Side-chain chemistry of a nanobody against a Pseudomonas conjugal transfer protein

The target, a Pseudomonas conjugal transfer protein or one domain of it: MKKFFASTIKFYEEDEVLVIALGDDPVAPSNFMIITRLDDEDNATVNDGIGFQTDQAEYEMHDAIEKVILRPDSLEVVVKSEFGGFFGGLSILAEIPQESHDSSGKVCILKDALQNIFSGAQVELVV

The starting nanobody (VHH): QVQLVESGGGMVQPGGSLRLSCAASGFTFSKYSMSWVRRAPGKGPEWVSTINQFEFGTKYADSVKGRFTISRDNAKNTLYLQMNSLKPEDTALYYCATIKRTRDPEYEHWGQGTQVTVSS

The predicted pose of the binder on its target:
Amino acid sequence: MKKFFASTIKFYEEDEVLVIALGDDPVAPSNFMIITRLDDEDNATVNDGIGFQTDQAEYEMHDAIEKVILRPDSLEVVVKSEFGGFFGGLSILAEIPQESHDSSGKVCILKDALQNIFSGAQVELVV
Amino acid sequence: QVQLVESGGGMVQPGGSLRLSCAASGFTFSKYSMSWVRRAPGKGPEWVSTINQFEFGTKYADSVKGRFTISRDNAKNTLYLQMNSLKPEDTALYYCATIKRTRDPEYEHWGQGTQVTVSS
């Protein structure tokens, strides 16, 4: 399991791509994860439009997420077993700092963003 | 029609610098992750760098980290590679490539390449 502190958590949409990004620095993170969604008519399934990238990966992999677990203090992404080598492990955990007055508000926003990004997807979402 | 056209290659001495460009057309450039890949004589393709379309967006092969900088200008549909402190081992044909947005990602579209030669 890879773990890092998510001092930066961002949510946005650009050119129809929904993005959730977590990293250990706002500009040049050493550790990060990025979850994306783009619905495209060429997608065979909803899951084909869901991308995942980390600092361990050369590029974004689609339909790679098996399960996402949001806790008050962490976001964990479990990748499908065939992608464990590509991501350097099966599980990537972003620790959410608890010492900010904004931490509960950010977790609520993150929960809503995850529910939106995985809407209709065959990904186990535990929130 | 998707087209990728690399330019900016040439001959330089060790320690020199070059800036490669990749002009893109025929697709929505801002939606795609882009990579530089190089092929040295007698060798297979070697990944150099990727820039995604998002924040946090760059990653480099260990062999070029600290010397090369990937960037993009979405308004100009152009991908760049700034190459500093060039070494003879950097001699290769450099390609830009799109990464396929599917469950089985692979390099989808490639340019013709631009030659970089580092020699004294």

The site was a set of strands bearing the target's hydrophobic Val19, Ala21, Phe32 and Ile34, bordered by acidic loops at Asp15 to Glu16 and Asp55 to Asp63. The binder's CDR2 lay across the strands, with CDR1 at the first loop and CDR3 at the second. Numbering is sequential along each chain and follows no antibody scheme. All structures and binding effects here were predicted by computation, not measured. Each round mutated the best design so far, called the template.

Round 1 combined S30G, T50D and R103T. The binder's Ser30 and Thr50 had hydrogen-bonded to target Asp15 and the Glu58 backbone, and Arg103 had formed a salt bridge with target Asp63. Versus the template, the variant was predicted to bind worse. No reliable pose emerged, but adding net negative charge probably suited this acidic site poorly.

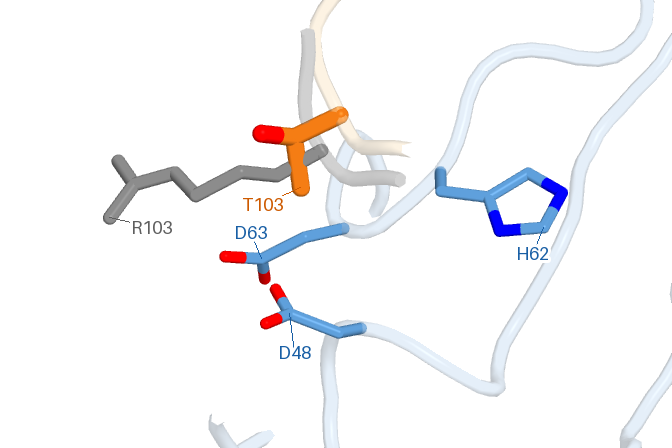
R103T near target Asp48, His62 and Asp63, with the old side chain gray, the new one orange and target residues blue. Only one of the repeated predictions is pictured each time, with dashes for its possible hydrogen bonds; the discussion ignores those that don't recur across predictions.

Round 2 made K31R and F54Y. Lys31 had touched target Asp15 and paired with Glu16, while Phe54 lay against target Val17, Val19, Ile34 and Thr36. The variant performed better in the prediction and became the template. Arg31 kept the salt bridge, bonded to the Asp15 backbone and reached target Leu38. Tyr54 exchanged Val17 for packing and a hydrogen bond with target Glu60. Both plausibly helped by extending their reach while preserving their chemistry.

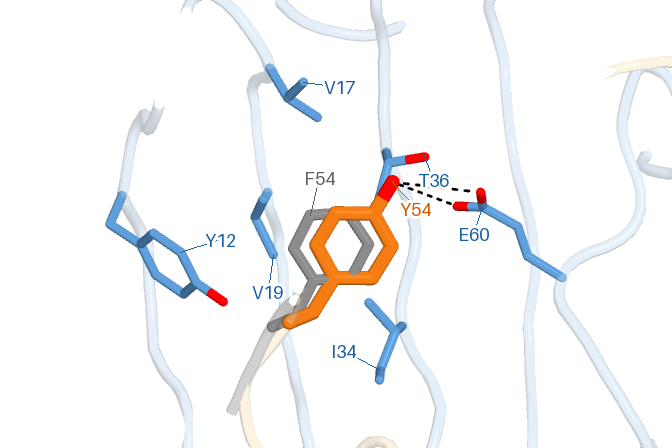
F54Y among target Val19, Ile34, Thr36 and Glu60.

Round 3 introduced R101Y and R103S. Arg101 had touched target Leu38 and His62 and paired with Glu60, while Arg103 paired with target Asp63 and Glu82. The mutations severely compromised predicted affinity. The variant could not be placed with confidence, though the loss of salt bridges was a likely cause.

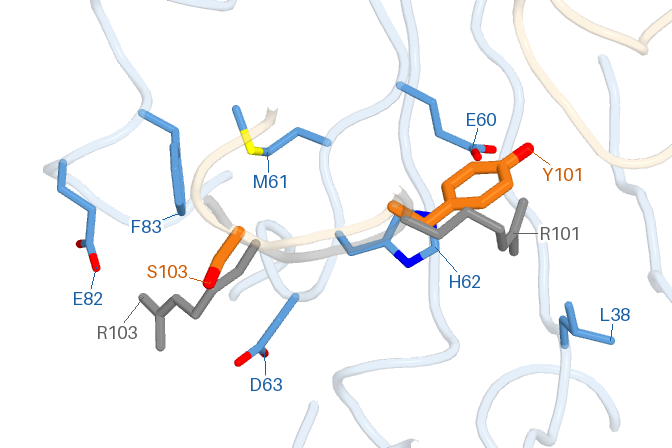
R101Y and R103S near target Glu60, Asp63 and Glu82.

Round 4 tried F56W and R101L. Phe56 had occupied a target patch including Ala21, Gly23, Pro29 and Phe32, and Arg101 had paired with target Glu60. Modelled binding was weaker than the template's. Trp56 added target Ile34 and a bond to the Pro26 backbone, but Leu101 retained only target His62. The lost charge pair may have outweighed any gain from the larger ring.

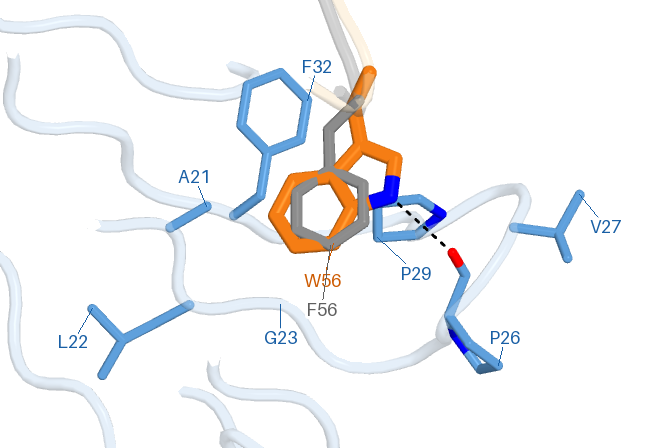
F56W beside target Ala21, Pro26, Pro29 and Phe32.

Round 5 combined T50H and K59W. Thr50 had only grazed target Glu58 and Tyr59, while Lys59 bonded to the target's Asp55 backbone and touched Ala57 and Glu58. The variant was computed to outperform the template and replaced it. His50 packed against target Glu58 and Tyr59 and bonded to the Glu58 backbone, and Trp59 covered target Phe32, Ala57 and Glu58. The rings probably filled this edge more fully, offsetting the bonds to Glu58 lost by the binder's Trp47 and Tyr107.

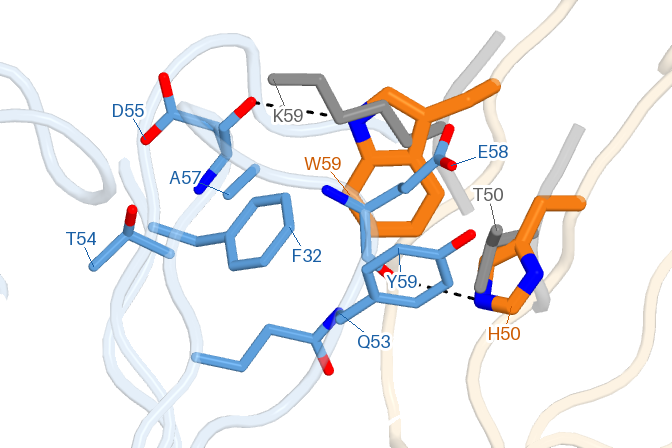
T50H and K59W near target Phe32, Ala57, Glu58 and Tyr59.

Round 6 made S30Y and Y54D. Ser30 had contacted target Glu14 and Asp15, and Tyr54 had spanned the hydrophobic strands and target Glu60. The pair sharply reduced predicted affinity. No trustworthy pose resulted, but an aspartate would be expected to fare badly between nonpolar side chains and a glutamate.

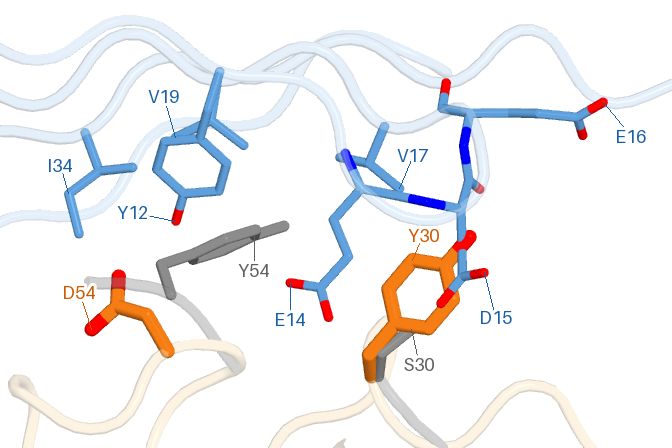
S30Y and Y54D laid onto the template's pose, near target Glu14, Asp15, Val19 and Ile34.

Round 7 introduced T28Q, R31T and I99L. Thr28 had touched target Asp15, Arg31 had engaged target Asp15, Glu16, Val17 and Leu38, and Ile99 had rested on target Tyr59. The variant was predicted to bind worse than the template. Gln28 gained a bond to Asp15 and Leu99 kept its partner, but Thr31 reached only Asp15. Losing arginine's charge and length was the likeliest cost.

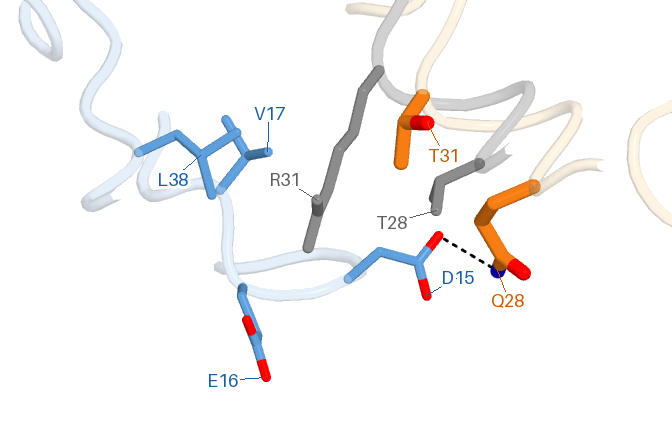
T28Q and R31T beside target Asp15, Glu16, Val17 and Leu38.

Round 8 tried Y54V, T58K and T102S. Tyr54 had bonded to target Glu60, Thr58 had no lasting partner, and Thr102 had brushed target His62. In the model, the variant performed far worse than the template. Val54 still met the hydrophobic strands but lost target Thr36 and Glu60, while Lys58 and Ser102 made only glancing contact. That suggested position 54 was responsible.

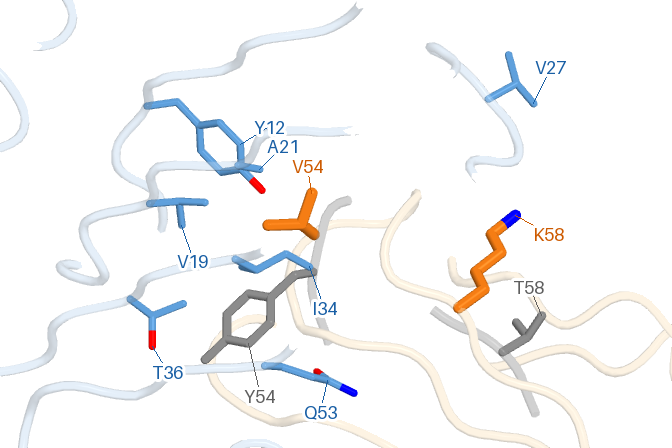
Y54V and T58K near target Tyr12, Val19, Ala21 and Ile34.

Round 9 combined W59H and R103Y. Trp59 had covered target Phe32, Ala57 and Glu58, whereas Arg103 in this template only skimmed target Asp48, Met61 and His62. The mutations greatly weakened computed affinity. Without a dependable pose, the smaller ring and the missing charge both remained possible causes.

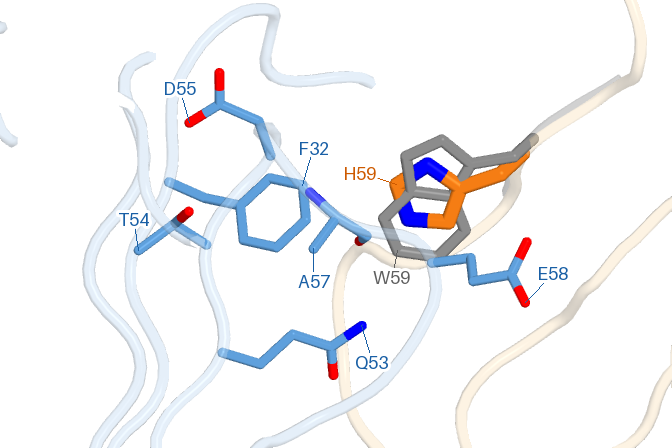
W59H beside target Phe32, Ala57 and Glu58.

Round 10 made R31Y, Y54L and W59P, replacing residues whose target partners included Glu16, Glu60 and Phe32, respectively. Predicted binding was far worse than the template's, and the pose shifted. Tyr31 lay against target residues including Leu38 and His62 with no salt bridge, Leu54 missed Glu60, and Pro59 held no steady contact. The new packing apparently could not replace those anchors.

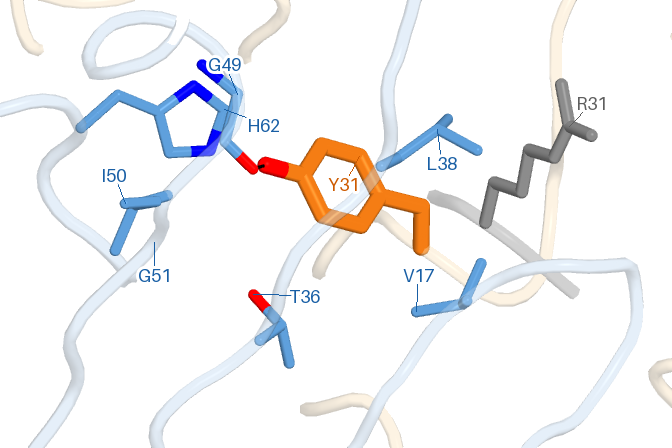
R31Y among target Val17, Thr36, Leu38 and His62.

Round 11 introduced R31K, N52P and G57A. Arg31 had paired with target Glu16, Asn52 had bonded to target Gln53, and Gly57 had grazed target Phe32. The variant fell far below the template in the prediction. Its pose was uncertain, but adding proline and removing glycine may have distorted CDR2 by restricting its backbone.

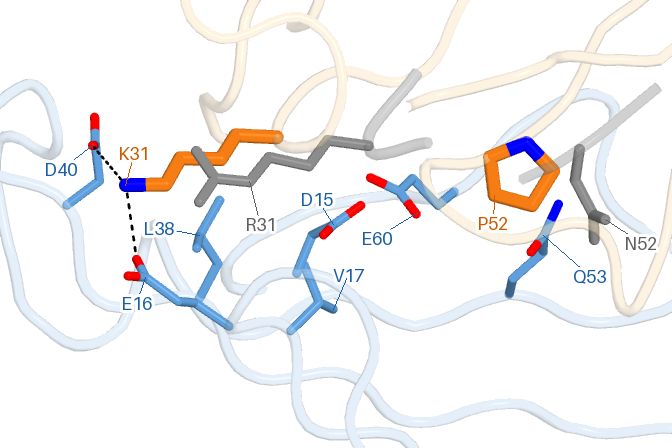
R31K and N52P near target Asp15, Glu16 and Gln53.

Round 12 tried N52T, T58K and T102S. Asn52 had packed against and bonded to target Gln53, Thr58 had no stable contact, and Thr102 had just reached target His62. Together the mutations boosted predicted affinity, and all were carried forward. Thr52 kept only the packing, Lys58 stayed free, and Ser102 formed a backbone-to-backbone hydrogen bond with His62. The binder's Trp59 also gained target Asp55. Subtle loop adjustments may explain the gain. Since round 8 shared T58K and T102S, its decline probably came from Y54V.

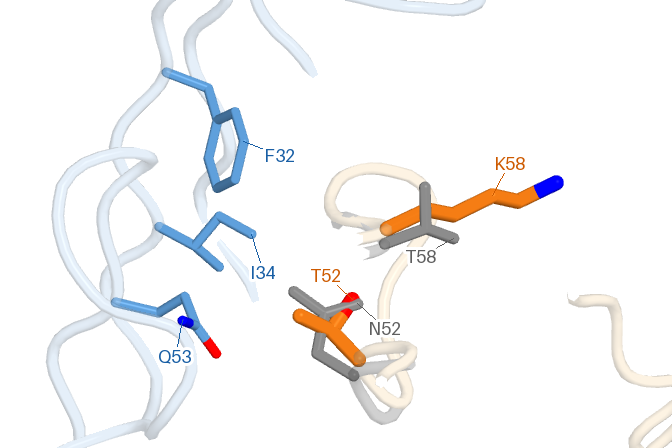
N52T and T58K near target Phe32, Ile34 and Gln53.

Round 13 combined Q53R, W59S and S102G. The binder's Gln53 had bonded to target Glu60, Trp59 had covered target Phe32, Asp55, Ala57 and Glu58, and Ser102 had bonded to target His62. Versus the template, modelled binding was far worse. Arg53 paired with target Asp15 and Gly102 still bonded to His62, but Ser59 held only Asp55 and Ala57, and the binder's Thr28 and Ser30 lost their contacts. Both reduced packing and a disturbed CDR1 could have contributed.

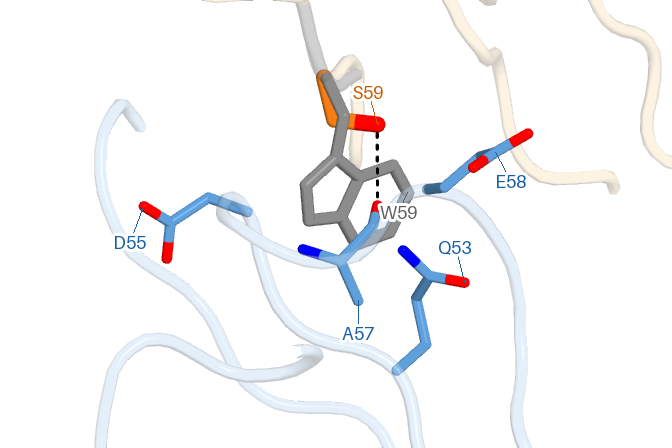
W59S near target Asp55, Ala57 and Glu58, with the old binder laid onto the new pose.

Round 14 made H50T, W59S and R103S. His50 and Trp59 had packed around target Glu58, and Arg103 had paired with target Asp63 and Glu82. The variant was computed to perform far worse than the template. Thr50 and Ser59 hydrogen-bonded to the target backbone, and Ser103 touched target Asp48. Small polar groups seemed poor substitutes for rings and salt bridges.

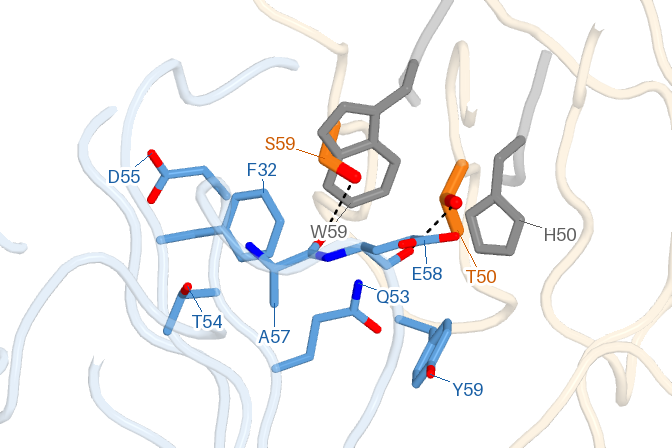
H50T and W59S beside target Phe32, Ala57, Glu58 and Tyr59.

Round 15 introduced Y54P, W59S and R101F. Tyr54 and Trp59 had covered the hydrophobic strands, and Arg101 had paired with target Glu60. The mutations cut predicted affinity steeply. Pro54 touched only target Tyr12, Ser59 scarcely met the surface, and Phe101 lay uncharged against target Glu60 and His62. The binder's Glu55 also lost its salt bridge to target Lys10, suggesting a wider loosening of CDR2.

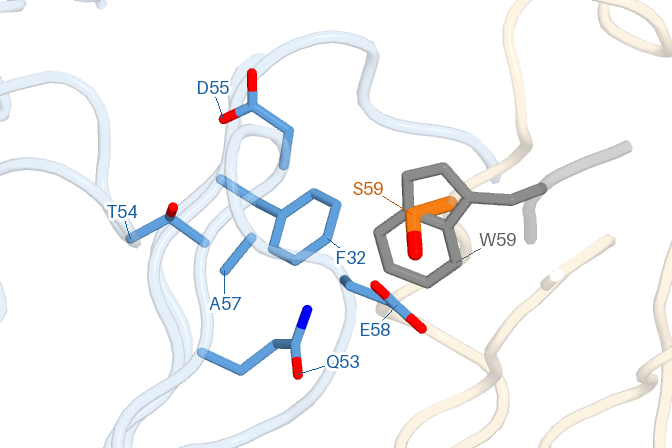
W59S near target Phe32, Asp55, Ala57 and Glu58.

Round 16 tried S30H and R103S. Ser30 had contacted target Glu14 and Asp15, and Arg103 had bridged target Asp63 and Glu82. The variant was predicted to bind far worse than the template. No convincing pose was available to distinguish crowding at position 30 from lost charge at 103.

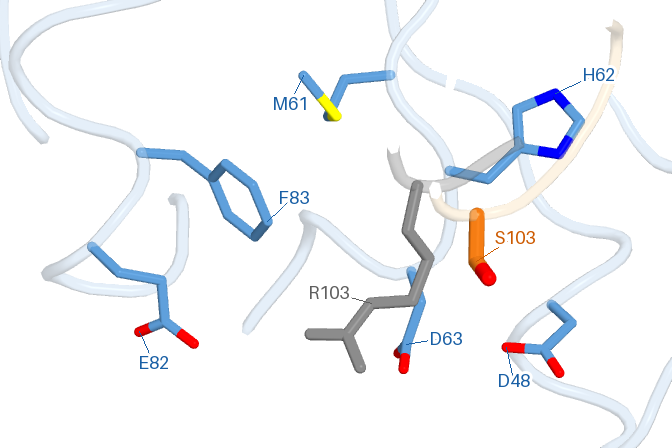
R103S near target Asp48, Asp63 and Glu82.

Round 17 combined Y54V and W59K. Tyr54 had reached target Thr36 and Glu60, and Trp59 target Phe32 and Glu58. Computed performance fell far short of the template's. Those contacts vanished, although Val54 met target Tyr12, Ala21 and Ile34, and Lys59 bonded to the target's Asp55 backbone. Positive charge apparently could not make up for the missing rings.

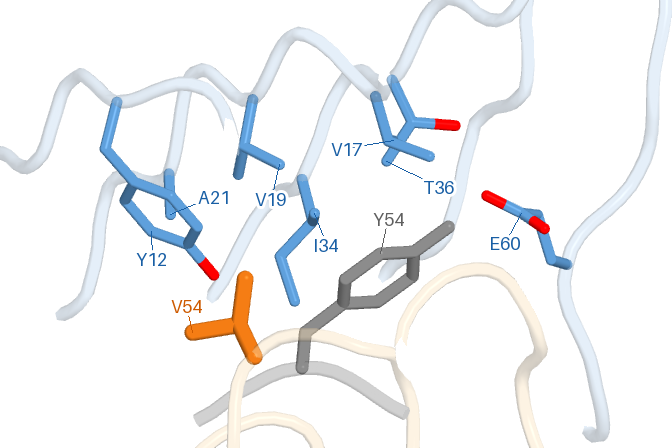
Y54V among target Tyr12, Ala21, Ile34 and Glu60.

Round 18 made H50T and Y54V. His50 had rested on target Glu58 and Tyr59, and Tyr54 on target Val19, Ile34, Thr36 and Glu60. The pair badly compromised predicted affinity. Thr50 merely brushed Glu58 and Val54 kept only Ile34, so both were probably too short to fill their places.

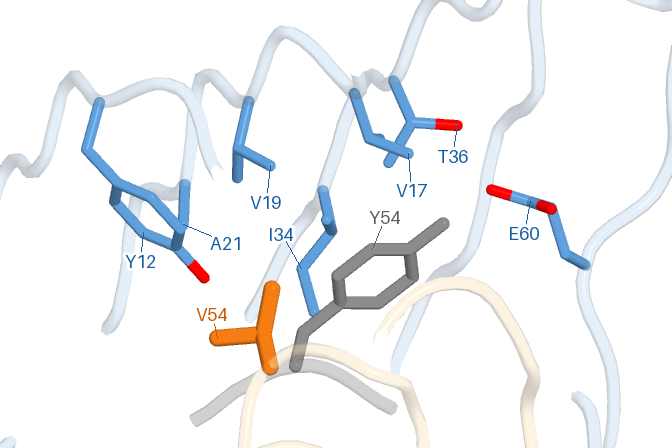
Y54V beside target Val19, Ile34, Thr36 and Glu60.

The best design overall came from round 12. It carried K31R, T50H, N52T, F54Y, T58K, K59W and T102S, had a confidently modelled interface, and was predicted to bind far better than the start.

Its sequence: QVQLVESGGGMVQPGGSLRLSCAASGFTFSRYSMSWVRRAPGKGPEWVSHITQYEFGKWYADSVKGRFTISRDNAKNTLYLQMNSLKPEDTALYYCATIKRSRDPEYEHWGQGTQVTVSS

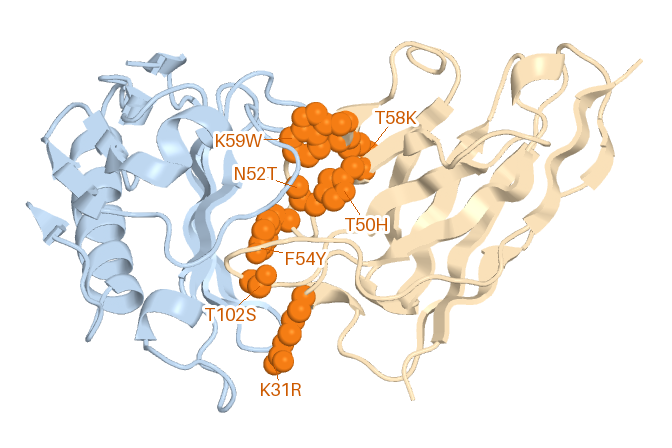
The final complex, with the target pale blue, the binder pale orange and side chains that differ from the start as orange spheres.

The predictions favored an aromatic CDR2 flanked by arginines. At the center, the binder's Tyr54 covered target Val19 and Ile34 while bonding to Glu60, Phe56 and Trp59 lay against target Phe32, and His50 met target Glu58 and Tyr59. Around them, the binder's Arg31, Arg101 and Arg103 paired with target Glu16, Glu60 and Asp63, respectively, and its Glu55 with target Lys10. Small polar residues fitted at binder positions 30, 52 and 102.

The predictions disfavored variants that put small or nonaromatic residues at 50, 54 or 59, removed those arginines, enlarged position 30, or brought aspartate or proline into CDR2. Because mutations always came in groups, each preference was an inference, best supported for the rings at 54 and 59 and the positive charge at 103.